# Nanobody variants against a NIPSNAP family protein

The target was a NIPSNAP family protein from Pseudomonadota.

Target sequence: MRLVETLIYSLRPGTGAEFHRLVREESLPIHNAVDMDIVDFGQSEHHPDAYYLMRAYDNLDHLNSSQQALYSSDIWRKGPRPAILERIVVSLKTMAWMSEAAIEETRLCGVRRRAMN

Starting nanobody, numbered sequentially rather than by an antibody scheme: EVKLVESGGGLVQPGGSLRLSCAASGRTLLIEYMGWYRQTPGKQRDLVAGISSDGSIKYGDSVKGRFTISRDNTKNTVYLQMNSLKPEDTAVYYCAAALLDPRSYDDPDYWGQGTQVTVSS

Here is the predicted structure of the unmutated complex.
Amino acid sequence: MRLVETLIYSLRPGTGAEFHRLVREESLPIHNAVDMDIVDFGQSEHHPDAYYLMRAYDNLDHLNSSQQALYSSDIWRKGPRPAILERIVVSLKTMAWMSEAAIEETRLCGVRRRAMN
Amino acid sequence: EVKLVESGGGLVQPGGSLRLSCAASGRTLLIEYMGWYRQTPGKQRDLVAGISSDGSIKYGDSVKGRFTISRDNTKNTVYLQMNSLKPEDTAVYYCAAALLDPRSYDDPDYWGQGTQVTVSS
Repeated sequence: MRLVETLIYSLRPGTGAEFHRLVREESLPIHNAVDMDIVDFGQSEHHPDAYYLMRAYDNLDHLNSSQQALYSSDIWRKGPRPAILERIVVSLKTMAWMSEAAIEETRLCGVRRRAMN
Repeated sequence: EVKLVESGGGLVQPGGSLRLSCAASGRTLLIEYMGWYRQTPGKQRDLVAGISSDGSIKYGDSVKGRFTISRDNTKNTVYLQMNSLKPEDTAVYYCAAALLDPRSYDDPDYWGQGTQVTVSS
């Protein structure tokens, strides 16, 4: 069982595609550099300006230390943070325990979905 | 943009009490953290008390047990109740807010102008 954080954003109208580019090209590499596990992400199927991001952690302590390392870093704060923050209107988050098998299946579905474009 | 307006500072005798208020306006829906900091001349700003959107609270060691932070989410306002005030509590008190990442205690995004608290016999 791992702790999965799901972030849901409502974005400024018309900014969803650029927000997605910021996530793919700028935010993801920074997350990978600090070994944060992004399970899935993307624009919501119902609306291009609705966005989701799923991240997995071993437990709450791992979540706290990982987020502190990421969010306090110069590469994040002087990198994509201002552009990301400018586009978010509402941010909601949930956290739930998920099995490693469910996480892996979710990850694989996301990889396949993005490859079908 | 977020604008922070402090109120409630002033002159008080040792052992007295003050209540500081900080009202946030603007893009308040993204505020994940609000806190109080204080600064004496020649020193860096020190954390006094902070409260995150998940309800977690942190106090500076020198004020623990004497000060209480609270938040009114419906008004985007935080309060600092300061009891048993001592001369060493004399400082300019600043309200601060951080958007999006509630764990950025050291680098808030927005600061108020500050309010003077003076504890003098």

All structures and outcomes here came from computation, and none was measured in the lab.

## 1. Positions 99, 104 and 107

The first candidate made three changes in the binder's CDR3 loop: L to V at position 99, S to Q at 104 and D to T at 107. The calculation disfavored it against the starting design, which served as the baseline.

Binder L99 had rested against target L85 and hydrogen-bonded through its backbone to target R81. Binder D107 had held target R77 by a salt bridge, packing and a backbone hydrogen bond, while S104 only grazed the target. The candidate had no reliable binding pose. Losing the charge at 107 may have mattered, but the three effects could not be separated.

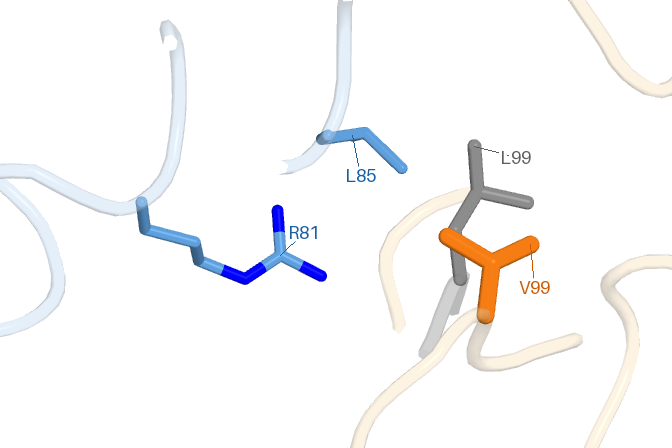
L to V at binder position 99 beside target R81 and L85, with the old side chain gray, the new one orange and target residues blue. Only one of the repeated predictions is pictured each time, with dashes for its possible hydrogen bonds; the description keeps to bonds found in a majority of the models.

## 2. Position 99

Changing L to Y at position 99 alone gave a predicted loss.

Leucine had offered a compact nonpolar partner for L85, on a target helix. Tyrosine is longer, flatter and tipped with a hydroxyl, so it may have fitted poorly there or displaced the backbone from target R81. Its own contacts were unknown, because the nanobody could not be placed with confidence.

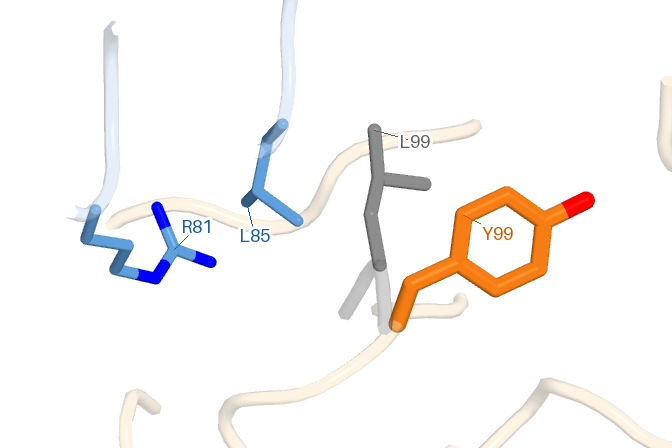
L to Y at binder position 99, with target R81 and L85.

## 3. Position 27

In CDR1, R to S at position 27 was disfavored.

Binder R27 had sat near the like charge of target R12, but it also hydrogen-bonded to the backbone of target L85 and I88. Serine removed the charge and was probably too short to reach that backbone. No dependable complex emerged, which suggested that the hydrogen bonds were worth more than any relief from repulsion.

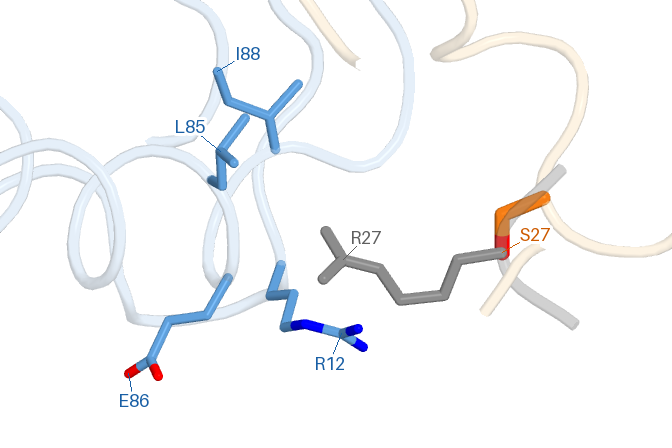
R to S at binder position 27, with target R12, L85, E86 and I88.

## 4. Position 101

This candidate changed D to V at position 101 in CDR3, and the calculation preferred the baseline.

The aspartate had lain against target Y71 and formed salt bridges with target R77 and R81. Valine gave up the charge, and its short, branched side chain may have lacked the reach to make useful nonpolar contacts in exchange. The modelled arrangement was too uncertain to check this.

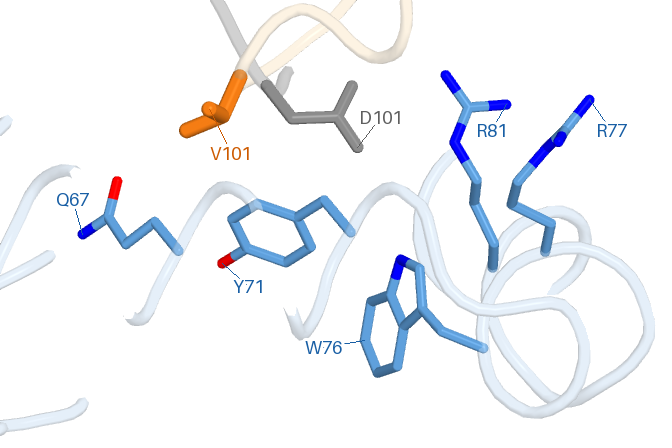
D to V at binder position 101, with target Y71, W76, R77 and R81.

## 5. Positions 30 and 99

Pairing L to I at position 30 with L to N at position 99 produced a predicted loss.

Binder L30, in CDR1, had nestled against target I88 and the strand residues V90 and S91. Isoleucine kept its nonpolar character, whereas asparagine put a polar amide where leucine had met target L85. That made position 99 the likelier cause on chemical grounds, although neither change was isolated and the pose was unresolved.

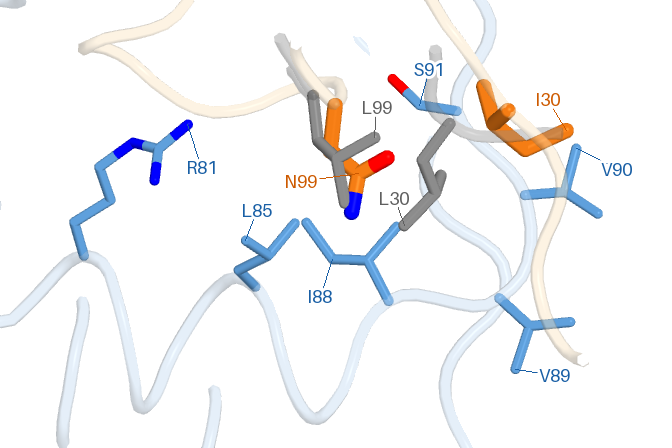
L to I at binder position 30 and L to N at 99, laid onto the baseline pose beside target R81, L85, I88, V90 and S91.

## 6. Positions 30, 99 and 101

Next came L to I at position 30, L to W at 99 and D to A at 101, a combination the calculation disfavored.

Tryptophan brought a much larger side chain to the position facing target L85, and alanine could not replace the salt bridges to target R77 and R81. Either might have hurt, as might the altered branching at 30. There was no trustworthy structure to decide among them.

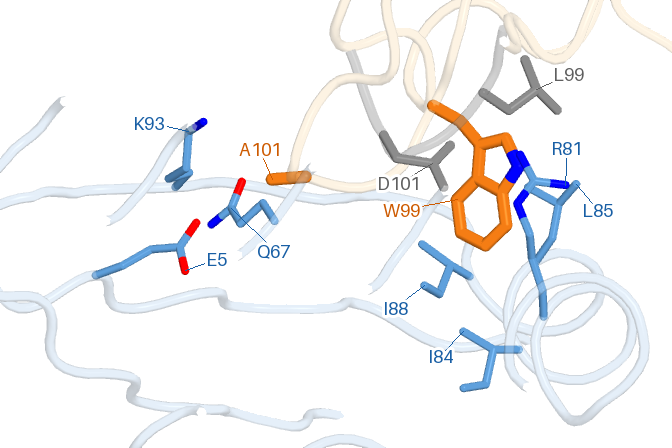
D to A at binder position 101 and L to W at 99, with target residues including R81, I84, L85 and I88.

## 7. Position 109

A single change near the end of CDR3, D to P at position 109, came out as a predicted loss.

Binder D109 had formed a salt bridge with target R81. Proline has no charge and also restricts the backbone, so the lost ion pair, a distorted loop or both could explain why no convincing pose was found.

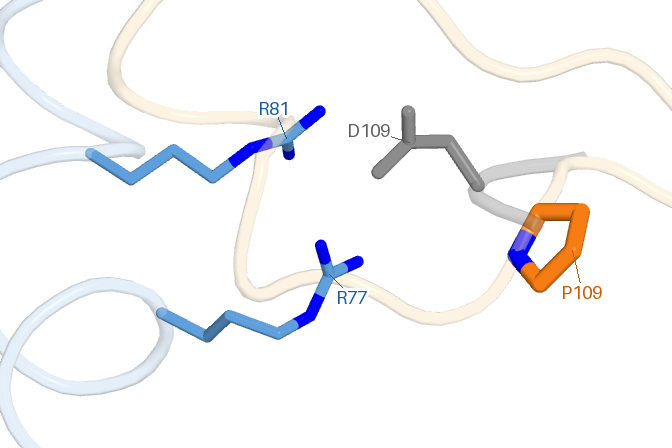
D to P at binder position 109, laid onto the baseline pose beside target R77 and R81.

## 8. Positions 30 and 104

With L to G at position 30 and S to Q at position 104, the candidate was disfavored.

Glycine removed the side chain that had covered target I88, V90 and S91, and probably loosened CDR1. Binder S104 had only brushed target Y71 and R77, so it had less to lose, though a larger glutamine could still have interfered. The new binding geometry remained uncertain.

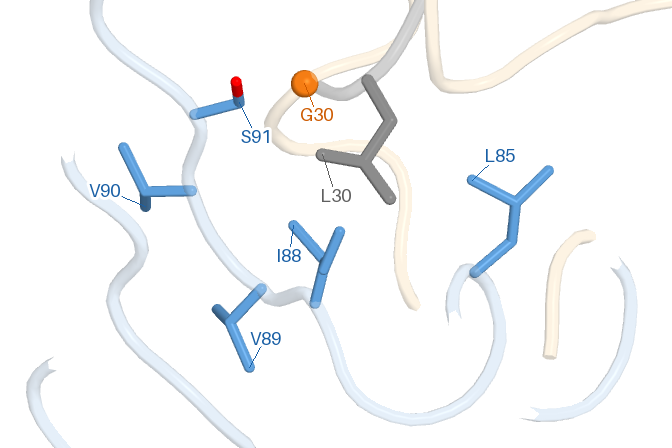
L to G at binder position 30, with target L85, I88, V89, V90 and S91.

## 9. Positions 99 and 103

Changing L to R at position 99 and R to L at position 103 led to a predicted loss.

The swap preserved the net charge of CDR3 but moved a positive group to the position beside target L85 and R81, where it could have been repelled. Leucine at 103 also had no polar group to replace the arginine's hydrogen bond to target N64. Without a settled pose, both explanations stayed tentative.

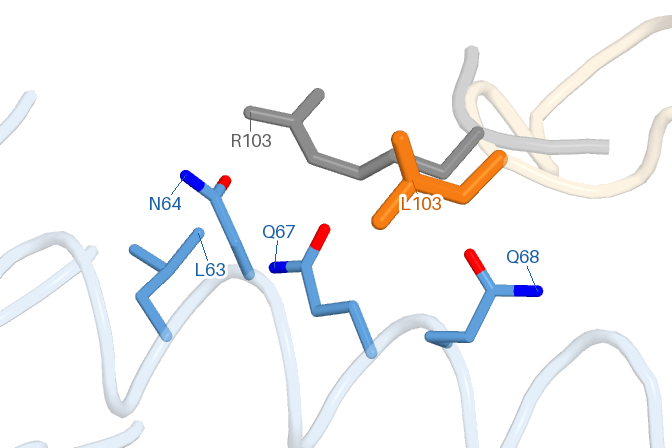
R to L at binder position 103, with target L63, N64, Q67 and Q68.

## 10. Position 30

On its own, L to F at position 30 was disfavored by the calculation.

Phenylalanine is nonpolar like leucine, yet the candidate could not be positioned reliably. The surface formed by target I88, V90 and S91 may have suited a smaller aliphatic group better than a broad, rigid ring.

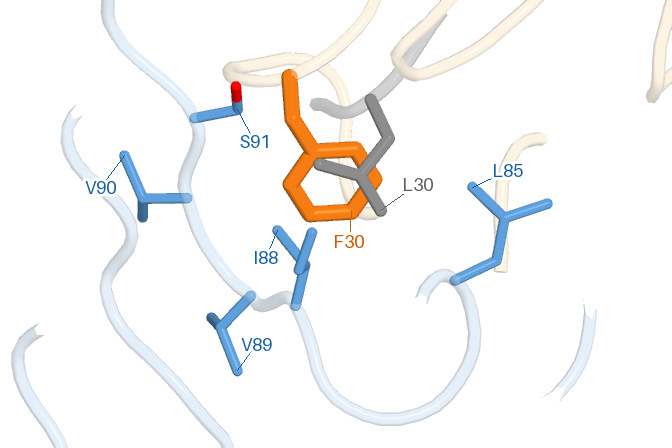
L to F at binder position 30, with target L85, I88, V90 and S91.

## 11. Positions 101, 107 and 109

This candidate combined D to R at position 101, D to Y at 107 and D to T at 109. The result was a predicted loss.

These aspartates had supplied the salt bridges to target R77 and R81. Replacing them all, and adding a positive charge facing those arginines, plausibly spoiled the electrostatic match. The prediction offered no credible alternative way to bind.

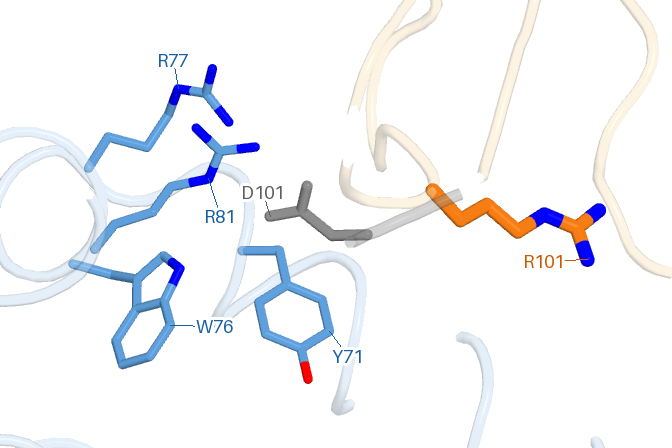
D to R at binder position 101, laid onto the baseline pose beside target Y71, W76, R77 and R81.

## 12. Positions 30, 103 and 107

Together, L to F at position 30, R to K at 103 and D to T at 107 were disfavored.

The phenylalanine had already fared poorly alone. Lysine kept the charge at 103 but lacked the hydrogen-bonding geometry arginine had offered target N64, and threonine could not form a salt bridge with target R77. The complex was too poorly defined to show whether those changes added to the loss.

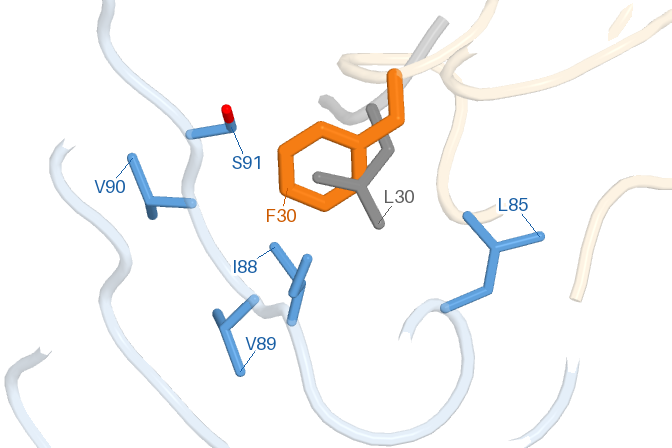
L to F at binder position 30, beside target L85 and I88 through S91.

## 13. Positions 99, 101 and 109

The changes here were L to I at position 99, D to E at 101 and D to N at 109, and the calculation favored the baseline over them.

Each was chemically modest, but no clear pose survived. Isoleucine moved a branch point next to target L85, glutamate lengthened the acid facing target R77 and R81, and asparagine neutralized another partner of that R81. Similar residues were apparently not interchangeable in this combination.

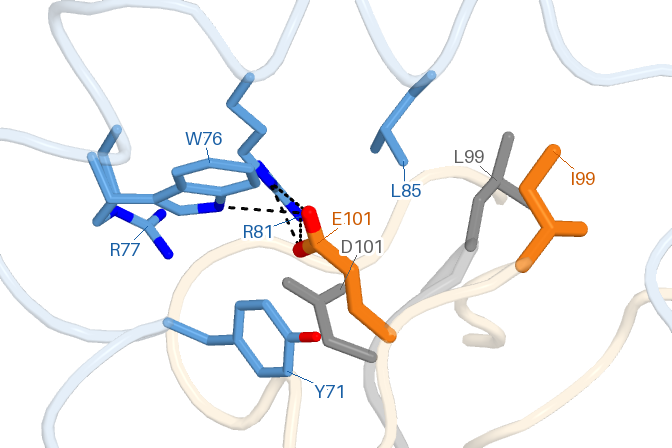
D to E at binder position 101 and L to I at 99, with target Y71, W76, R77, R81 and L85.

## 14. Positions 29, 107 and 109

Introducing L to Y at position 29, D to W at 107 and D to Y at 109 gave a predicted loss.

Binder L29 had made no consistent contact, while the aspartates had paired with target R77 and R81, respectively. Aromatic rings can stack against arginine, but no well-defined complex indicated that they did so here. The missing salt bridges were a reasonable suspect.

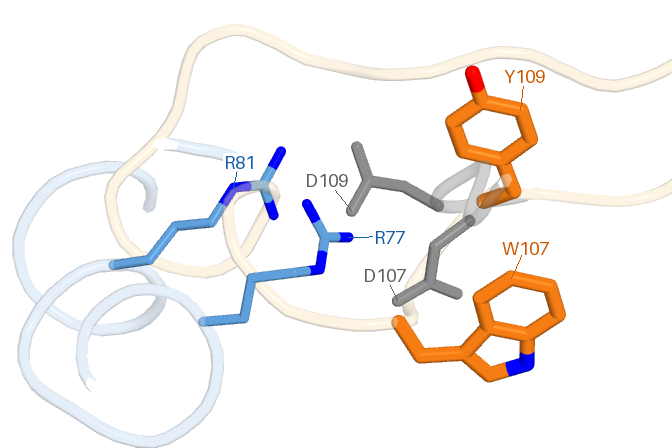
D to W at binder position 107 and D to Y at 109, laid onto the baseline pose beside target R77 and R81.

## 15. Position 102

In CDR3, P to G at position 102 was favored by the calculation and became the new baseline.

Neither residue touched the target consistently, but the nanobody shifted its pose. Binder L100 gained packing against target S91, binder L99 lost its backbone hydrogen bond to target R81, and binder R103 came near the like charge of target K93.

Those mixed contacts did not explain the gain. Possibly, replacing rigid proline with flexible glycine let the loop settle with less strain.

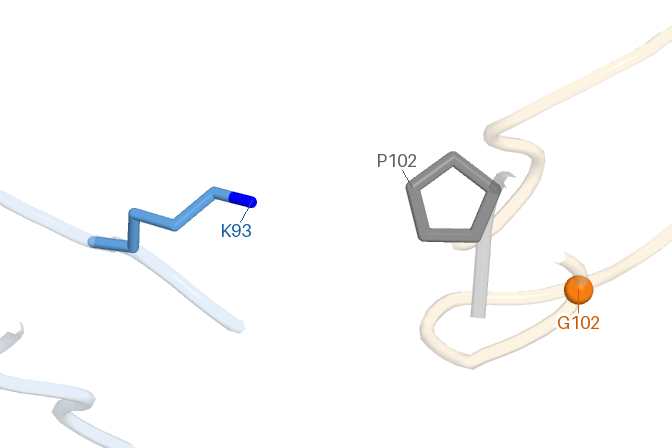
P to G at binder position 102, with target K93.

## 16. Positions 101 and 102

From that baseline, D to M at position 101 and G to Y at position 102 gave a predicted gain, and both were carried forward.

Binder D101 had contacted target Y71, hydrogen-bonded to W76, and packed and formed a salt bridge with R81. Methionine gave up the charge but spread across target Y71, W76, R81, I84 and L85, with backbone hydrogen bonds to W76 and R81. The new binder Y102 also leaned on target R81.

Nearby, the backbones of binder L99 and L100 picked up hydrogen bonds to target R81, and binder S104 settled against target R77. Binder R103 lost its bond to target N64 and its packing with Q67, but moved clear of K93.

A long, flexible side chain seemed to reach nonpolar surface that valine or alanine could not. Those had been tried with proline at 102, however, and methionine was never separated from the tyrosine, so the gain belonged to the pair.

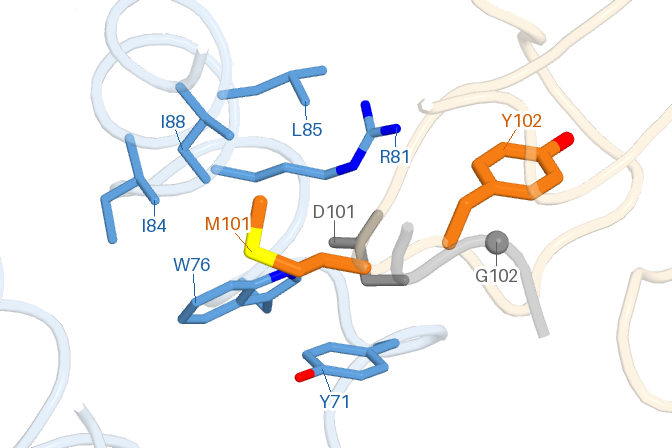
D to M at binder position 101 and G to Y at 102, with target Y71, W76, R81, I84, L85 and I88.

## 17. Position 100

Changing L to W at position 100 caused a large predicted loss, so the leucine stayed.

Leucine had fitted against target L85 and I88. Tryptophan kept the backbone hydrogen bond to target R81 but lay against target L7, S91 and K93 instead. Binder M101 and Y102 both lost their packing with target R81, although binder R103 gained some with target Q67. The ring was probably too large for the leucine's site and disturbed the neighboring residues as it found room elsewhere.

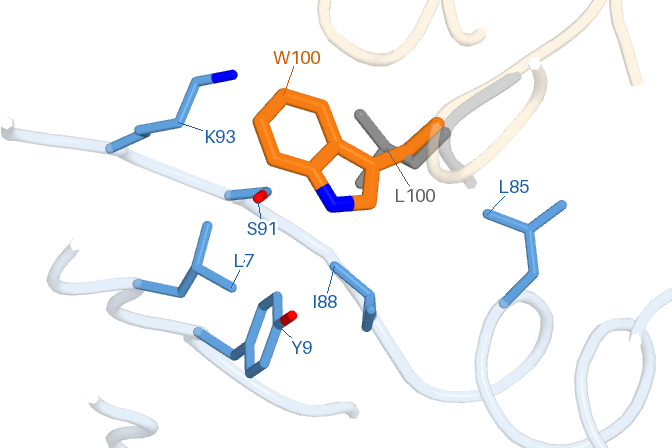
L to W at binder position 100, with target L7, Y9, L85, I88, S91 and K93.

## 18. Positions 30, 103 and 106

This candidate carried L to I at position 30, R to G at 103 and D to S at 106. The calculation favored it, making it the baseline.

By then binder L30 only skimmed the target around I88 and S91, and isoleucine made similarly light contact. Binder R103 had hydrogen-bonded to target Q67 and Q68 and lain against Q68 and Y71, whereas glycine merely brushed Q68, Y71 and S72. Serine at 106 gave up the aspartate's faint contact with target R77.

Elsewhere, binder M101 lost its backbone bond to target W76, and binder Y102 and S104 stopped packing against the target arginines. The contacts therefore did not account for the gain. Removing a bulky positive residue near an arginine-rich surface may have helped, but no change was isolated.

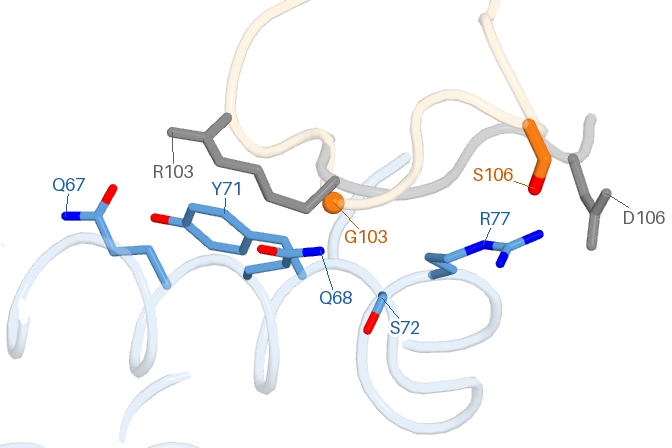
R to G at binder position 103 and D to S at 106, with target Q67, Q68, Y71, S72 and R77.

## 19. Position 103

The change of G to E at position 103 was strongly disfavored and was not kept.

Glycine had lightly touched target Q68, Y71 and S72, and glutamate made only glancing contact with target Q67 and Q68. That difference hardly explained so large a loss. The loop may have needed a backbone shape easier for glycine, or the acid may have been partly shielded from water without a charged partner.

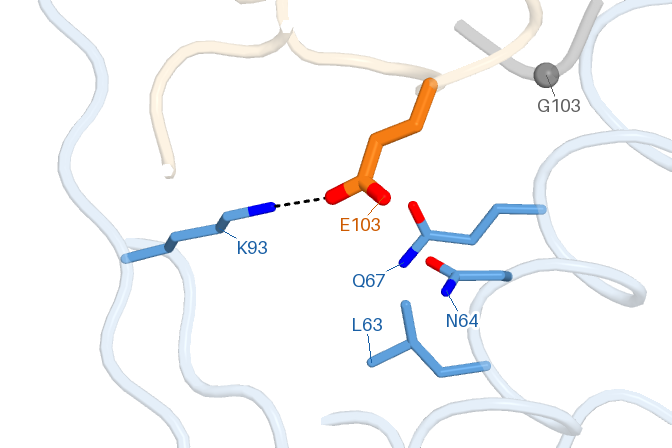
G to E at binder position 103, with the old binder laid onto the new pose beside target L63, N64, Q67 and K93.

## The best design and what the target wants

Candidate 18 was the best overall, a large predicted gain over the start, with a moderately confident modelled interface. It differed by L to I at position 30, D to M at 101, P to Y at 102, R to G at 103 and D to S at 106.

Final sequence: EVKLVESGGGLVQPGGSLRLSCAASGRTLIIEYMGWYRQTPGKQRDLVAGISSDGSIKYGDSVKGRFTISRDNTKNTVYLQMNSLKPEDTAVYYCAAALLMYGSYSDPDYWGQGTQVTVSS

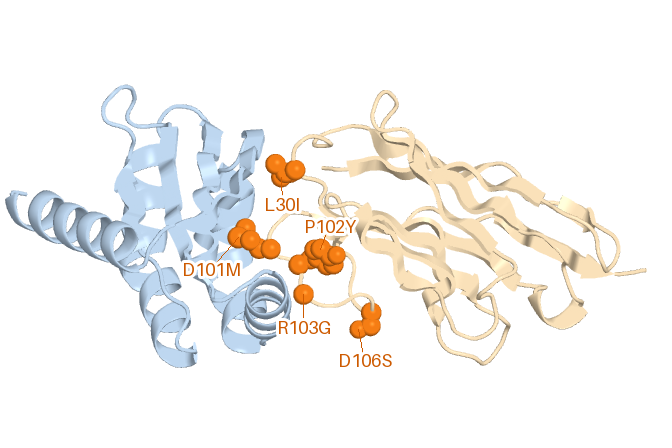
The whole final complex, with the target pale blue, the binder pale orange and side chains that differ from the start as orange spheres.

The predictions favored a nonpolar CDR3 core of the right size and shape. Binder L99 lay against target L85, binder L100 against target I88 and S91, and a long, flexible M101 across target Y71, W76, R81, I84 and L85. The backbone of this stretch hydrogen-bonded to target R81.

Around that core, they favored keeping acids at binder positions 107 and 109 for target R77 and R81, and arginine at 27 to reach the backbone of target L85 and I88. Binder E32 also paired with target K93 in the final model, though it was never varied. The preferred design had an aliphatic residue at 30, no proline at 102 and glycine at 103, the last two probably acting through loop shape.

The predictions argued against aromatic rings at binder positions 30, 99 and 100, against giving up the acid at 101 for only a short nonpolar side chain, and against proline at 109 or glutamate at 103.